Client: My target is 3-hydroxyisobutyryl-CoA hydrolase from Lactobacillales. The site is mostly loops with some helix, mixing hydrophobic patches with many lysines and arginines.

The target sequence is: MTDSVVLYEEKNQIAYITINRPKALNAINHDVIAGLEQAFKQASDDDSVKGIVIQGSGEKAFVAGADLKFFVENVKAKTVDKIVDFTRQGHELLRDLETSKKPTIAVVDGLSLGGGSELALACQYIIATDKGSFGFPESGLGIYPGYGGLLRTNKFVGPELTKYYGLTGENISAADASEMGIVDALVPADEVEKTIEKLVAQGVPADKYQAHPLADKYQEMVTAFKAENIEHTLAGQAVEGVSPEFAAKVAKKVGYKSPNSVKVIQELVDAQTPASIDEGIQIELGQLSSMFGNPEAEEGLNAVIEGRRPDFSAFK

My starting minibinder, 68 residues long, is: MTEEEKEEEKEKEDFKTAKVILQIIYMFAEYNDEEDRTDNIKDIAQQAKDMVEGKKTDDDYLKLLKKN

Computed backbone of the complex, before any changes:
Amino acid sequence: MTDSVVLYEEKNQIAYITINRPKALNAINHDVIAGLEQAFKQASDDDSVKGIVIQGSGEKAFVAGADLKFFVENVKAKTVDKIVDFTRQGHELLRDLETSKKPTIAVVDGLSLGGGSELALACQYIIATDKGSFGFPESGLGIYPGYGGLLRTNKFVGPELTKYYGLTGENISAADASEMGIVDALVPADEVEKTIEKLVAQGVPADKYQAHPLADKYQEMVTAFKAENIEHTLAGQAVEGVSPEFAAKVAKKVGYKSPNSVKVIQELVDAQTPASIDEGIQIELGQLSSMFGNPEAEEGLNAVIEGRRPDFSAFK
Amino acid sequence: MTEEEKEEEKEKEDFKTAKVILQIIYMFAEYNDEEDRTDNIKDIAQQAKDMVEGKKTDDDYLKLLKKN
Repeated sequence: MTDSVVLYEEKNQIAYITINRPKALNAINHDVIAGLEQAFKQASDDDSVKGIVIQGSGEKAFVAGADLKFFVENVKAKTVDKIVDFTRQGHELLRDLETSKKPTIAVVDGLSLGGGSELALACQYIIATDKGSFGFPESGLGIYPGYGGLLRTNKFVGPELTKYYGLTGENISAADASEMGIVDALVPADEVEKTIEKLVAQGVPADKYQAHPLADKYQEMVTAFKAENIEHTLAGQAVEGVSPEFAAKVAKKVGYKSPNSVKVIQELVDAQTPASIDEGIQIELGQLSSMFGNPEAEEGLNAVIEGRRPDFSAFK
Repeated sequence: MTEEEKEEEKEKEDFKTAKVILQIIYMFAEYNDEEDRTDNIKDIAQQAKDMVEGKKTDDDYLKLLKKN
């Protein structure tokens, strides 16, 4: 059965745009990007549509990342300019979702990873269920989140937590994402539709990134990842206000990642902290050729395609 | 190509994509705190672990993915 990879349905003046590759965990490829572009334009141009929902089909995932086949092929072929062009196209789509004159709502009711988390972050609102989650595994692959995940997370939670999650790849539960202000509504599955209707009625948010005080439970992560402490934390060394157990756990997690990714992610977060969203997009687009041209990206991408763990030991 | 051949080719492509994602999730789950995971992530992580360790065949994973 050859179904469209993006489905479009209007119901009660709301356009439901559904990524429909459930057997591929809704991974983003060229056809998904093109289908989203077409569906979003249709919804934007339709005066009967008052709000736009982005959702995934199936029970396991919202969107579990990008389809890596294209990236692997172009790294091997030394045609990283094609990766940059595709990534720029995706950034334009995501920014259009973010700046839409109609409310855009991601429904994260399953796993989201990498580009999938980044797609959700680009929407003006996020509804999640307790099956929802976010994550950026890219540091373990020799790359970085290429659809604005570091940039937008930073606008919500600041640079310290952004570095924590971007470097460790640790999963962000729907509960943590809600407490951090990333998720606008954490609801049971049977309340999602009425929550969509409420957010559409509210309209485009006045300030998507409105300041949200972080709970005390995140303070150790913030302290550990401050600029003056992060080098010691990543080395597993003593840091005032950080337990030895936490520092050891972080050092172990980050020790498995690409050294180049660890370096570049920190540089991106620092450069993007004072930047506007549009400036931040250009900052990370500017690093793509260097990143995908790096031997660590080739090792990381080849390893996962080949069904083996990446080995970054030669680069340390 | 017939419609059946087209669907078979799509399923092969989707399986390859899902297999790579499951392997990434396996690495991801190995380093994450188990208490912070949803049941959905735990189930996916266990399937990924079984695949990497050779405990399930490609046909087993195709059946699982077709349910999703």

How should I read the comparisons?

Consultant: Every structure and binding effect here is computed, not measured at the bench. Each design is compared with the reference, the best one so far, and an edit carries forward only if its design comes out ahead.

Client: What does F28E, in the binder's first helix, do?

Consultant: It comes out ahead in the prediction and becomes the reference. F28 rests against the target's P137 and G169. Glutamate keeps the P137 contact and adds a salt bridge to the target's K257, so pairing with that positive charge probably outweighs losing the ring. Elsewhere, binder I41 trades target L111 for N171.

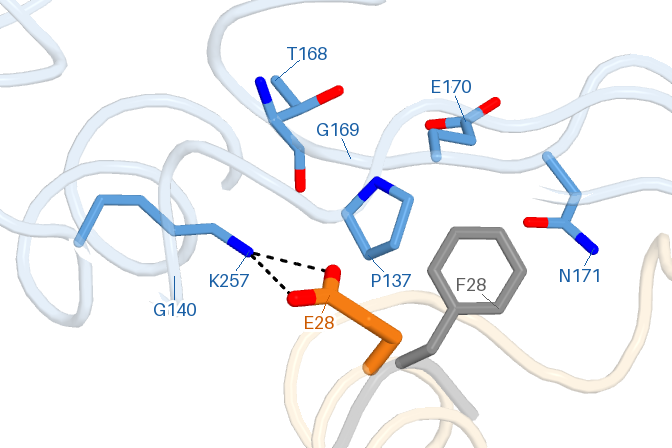
F28E near target P137, G169 and K257, with the old side chain gray, the new one orange and target residues blue. Dashes in these pictures mark polar contacts in a single prediction; the text counts only contacts that most of the models share.

Client: And K66D, in the third helix?

Consultant: Predicted binding is about the same, so K66 stays. The lysine only grazes target K23, while aspartate forms a salt bridge with it. The contacts don't explain why this pairing brings no benefit.

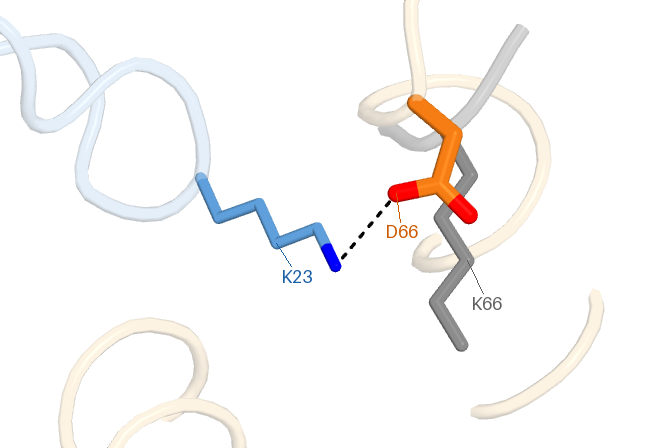
K66D beside target K23.

Client: How about R37D, in the loop after the first helix?

Consultant: That design is level with the reference in the prediction. R37 just brushes target N171, and aspartate has no lasting partner. Binder N32 also loses its contact with target E170, apparently at little cost.

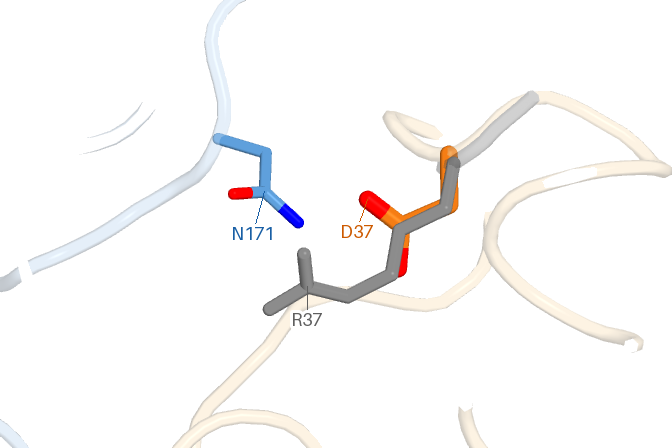
R37D with target N171.

Client: What happens with Y26W, in the first helix?

Consultant: There is no predicted gain or loss. Either ring only skims target R309, so the extra bulk seems to find nothing more to cover. Binder Y31 loses its hydrogen bond to R309 without an evident penalty.

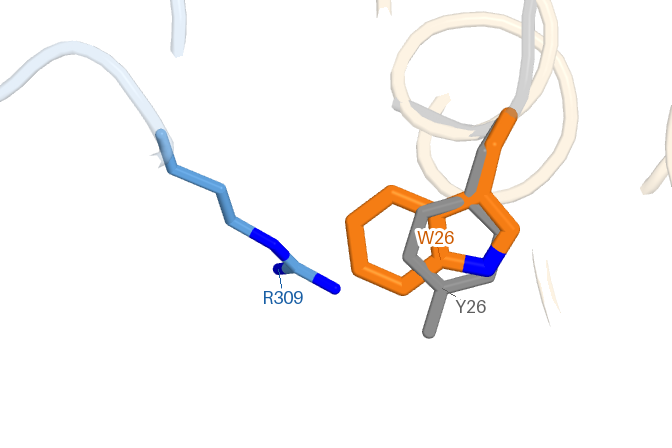
Y26W next to target R309.

Client: And T17Y, in the same helix?

Consultant: It is expected to be a far weaker binder, so T17 stays. Threonine fits against target A24 and D67 and hydrogen-bonds to D67. With tyrosine, the binder cannot be placed reliably, leaving no new contacts to interpret. The likely reason is that a large ring cannot fit where a short polar side chain sits so close to the target.

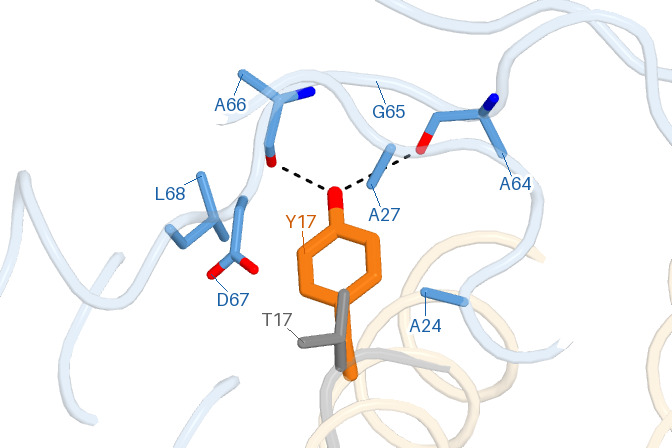
T17Y among target residues including A24, A64 and D67.

Client: What about L64W, in the third helix?

Consultant: That is a large predicted gain, and this design becomes the reference. Leucine hardly reaches target K60, whereas W64 lies against it and hydrogen-bonds to it through the binder's backbone. Binder Y61 and L62 also settle against target K23, with Y61 bonding to its backbone, although binder Y31 loses its hydrogen bond to target R309. A broad ring suits the long hydrocarbon stretch of a lysine, and may help seat the whole helix.

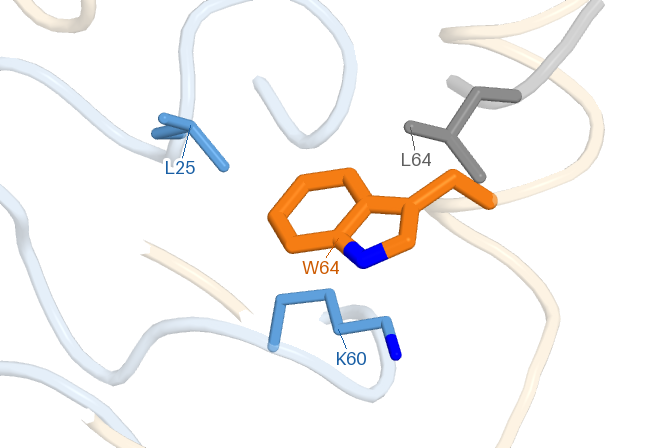
L64W with target L25 and K60.

Client: How does E7D, early in the first helix, compare?

Consultant: The prediction is essentially unchanged. E7 has only a glancing contact with target T2, and the shorter aspartate hydrogen-bonds to it. Chain ends are often mobile, which may make a bond there worth little.

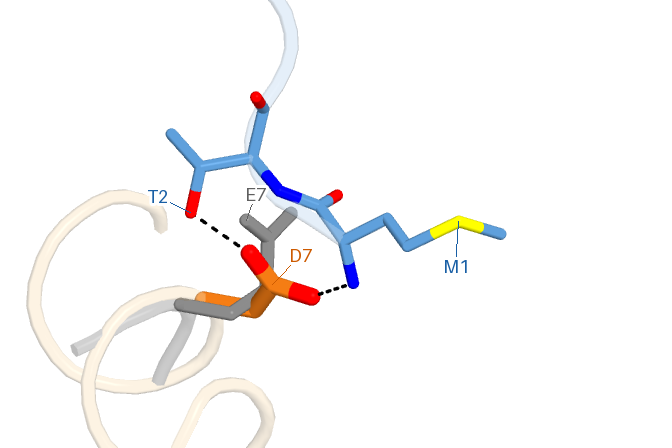
E7D near target M1 and T2.

Client: And I25M, further along that helix?

Consultant: It is expected to bind about as well as the reference. Isoleucine touches target L113, while methionine spans both L111 and L113, and binder I41 loses target N171. The longer reach may be offset by the cost of ordering a more flexible side chain.

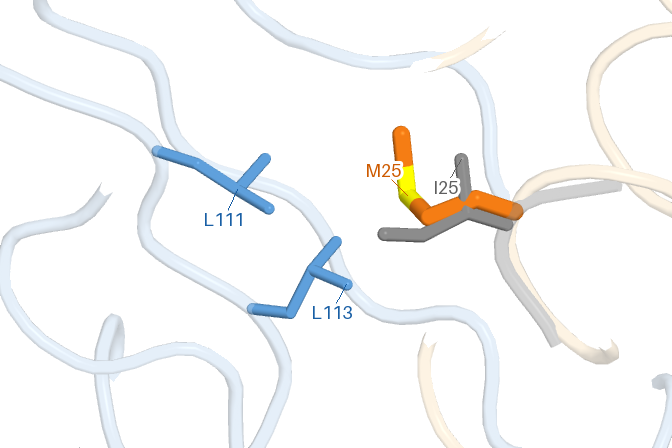
I25M beside target L111 and L113.

Client: What does D14F, also in the first helix, do?

Consultant: It comes out even in the prediction. D14 forms a salt bridge with target R21 and lies against K23 and A24. Phenylalanine retains only the K23 contact, and the contacts leave it unclear why that costs nothing.

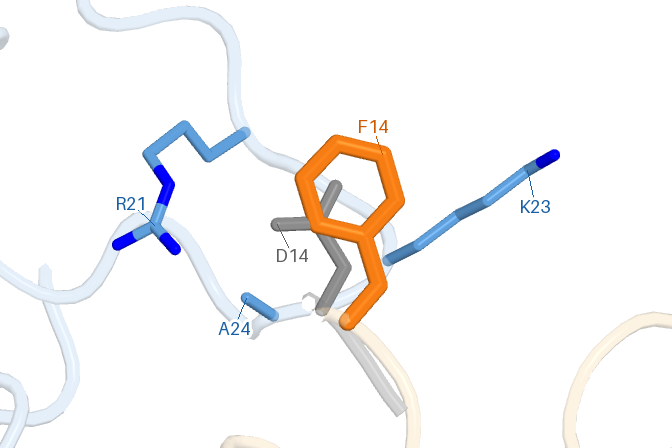
D14F with target R21, K23 and A24.

Client: And Y61F, in the third helix?

Consultant: Predicted binding is weaker, so Y61 stays. Tyrosine leans on target K23 and hydrogen-bonds to its backbone, but phenylalanine, lacking the hydroxyl, holds no consistent contact. Binder L62 also leaves K23, and binder D43 loses its salt bridge to target K60. New contacts from binder L65 to target L25 and binder K66 to target K23 don't compensate. The hydroxyl seems to help pin this helix in place.

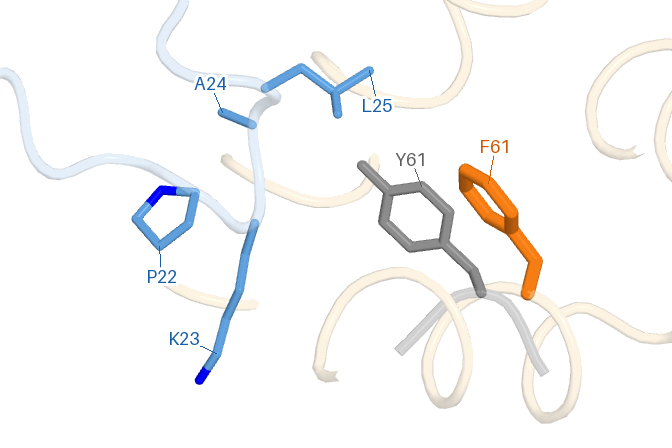
Y61F near target P22, K23, A24 and L25.

Client: What happens with W64Q, in that helix too?

Consultant: It is predicted to destabilize the complex severely, and W64 is kept. Glutamine loses both the packing and the backbone hydrogen bond with target K60, and binder Y61 lets go of target K23. Binder N32 gains a hydrogen bond to target K253, and binder D36 escapes the like charge of target E170, but that is not enough. Since leucine also trails tryptophan, the large ring probably supports the neighboring contacts.

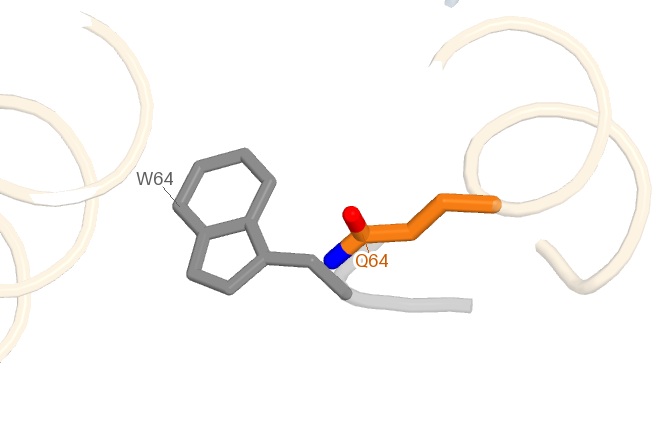
W64Q, with the old binder laid onto the new pose and no target residue close enough to draw.

Client: How does K10Q, in the first helix, fare?

Consultant: It is neither ahead nor behind in the prediction. Lysine lightly touches target T2, D3 and V5, and glutamine just as lightly touches R21. Neither appears to contribute much.

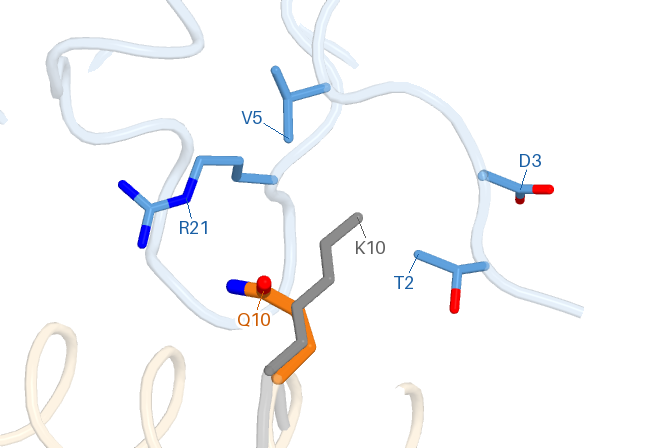
K10Q with target T2, D3, V5 and R21.

Client: And E13R, a turn further on?

Consultant: Predicted binding holds steady. Reversing the charge removes a salt bridge to target K69, and arginine finds no stable partner. Perhaps water competes well enough for those charges that the bridge adds little.

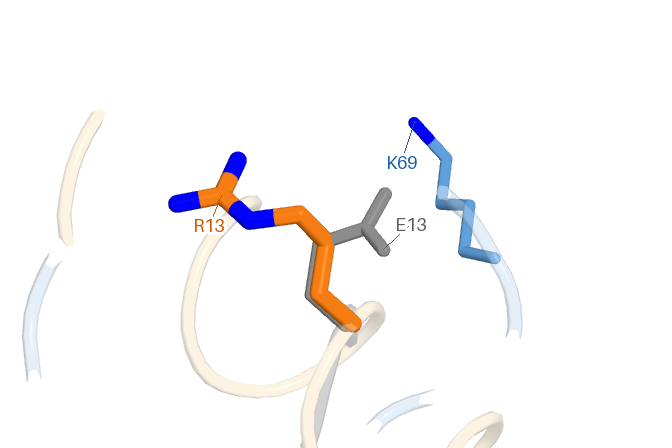
E13R next to target K69.

Client: What about F15V, in the same helix?

Consultant: This design is expected to be a stronger binder and becomes the reference. F15 has no persistent target contact, and valine only brushes target K23. Around it, however, binder E11 now presses against K23, and binder A18 against target A24 and L25, while binder N32 and I41 lose target E170 and N171, respectively. The benefit looks indirect: removing bulk may let the helix sit closer to that loop.

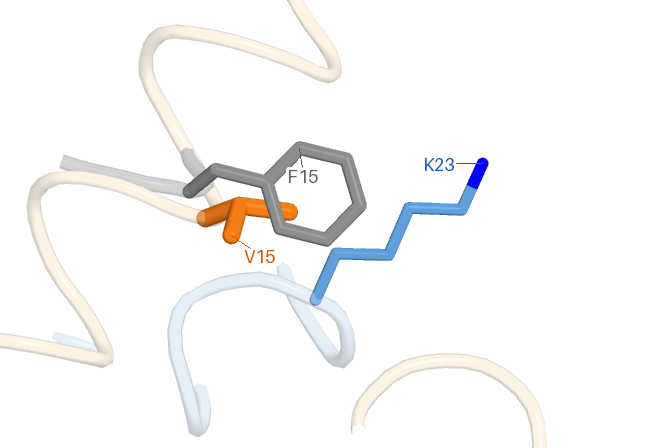
F15V beside target K23.

Client: And Y31F, at the end of that helix?

Consultant: The prediction shows no real change. Y31 lies against target Y256, and phenylalanine keeps that contact while adding K253. The hydroxyl makes no hydrogen bond to the target in this reference, which may be why it is dispensable.

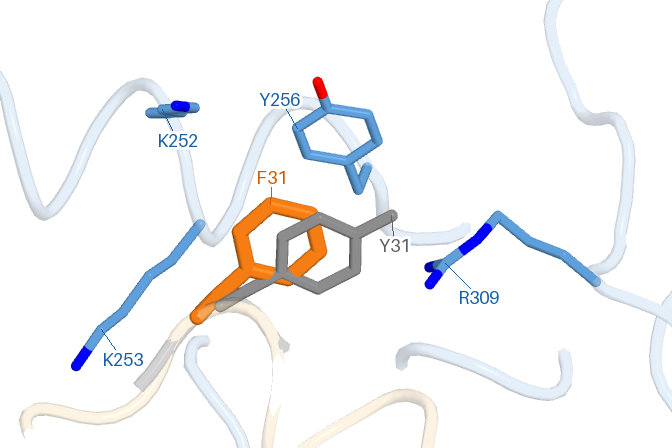
Y31F with target residues including K253 and Y256.

Client: What does V20F, in the middle of that helix, do?

Consultant: It ties with the reference in the prediction, so V20 stays. Both side chains nestle against target V304 and I305. Binder Q23 swaps packing against target R308 for a hydrogen bond to its backbone, and binder M27 loses V304. There seems to be room for a ring, but no net reward.

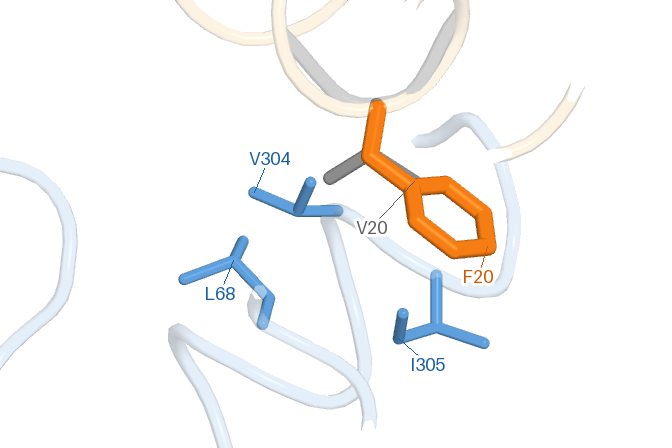
V20F near target L68, V304 and I305.

Client: Which design is best overall?

Consultant: The one combining F28E, L64W and F15V. Its predicted binding is far stronger than the starting design's, and its interface is modelled with confidence.

Its sequence is: MTEEEKEEEKEKEDVKTAKVILQIIYMEAEYNDEEDRTDNIKDIAQQAKDMVEGKKTDDDYLKWLKKN

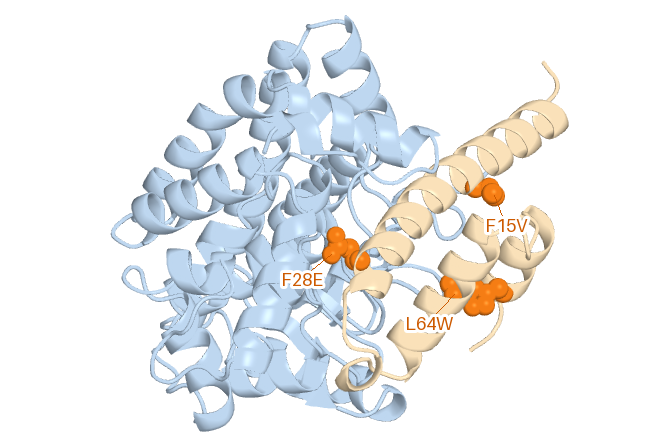
The whole final complex, with the target pale blue, the binder pale orange and the side chains from F15V, F28E and L64W as orange spheres.

Client: So what does this target want from a binder?

Consultant: The predictions favor a first helix that lays hydrophobic side chains across the site: V20 on target V304 and I305, I21 on L25 and A64, I24 on P137, L141 and V304, and I25 on L113. Binder I21 and I24 are never varied, so their roles rest on contacts alone. On that helix, the preferred residues are compact, polar T17 against target D67, acidic E28 facing target K257, and valine over phenylalanine at position 15.

In the third helix, the predictions favor two aromatics: W64, with its broad ring against target K60, and Y61, with its hydrogen bond to the backbone of target K23. They argue against a bulky residue at binder position 17, a smaller one at 64, or removing the hydroxyl at 61. Charge pairing alone is a poor guide, since adding a salt bridge at position 66 or removing one at 13 or 14 leaves predicted binding about the same.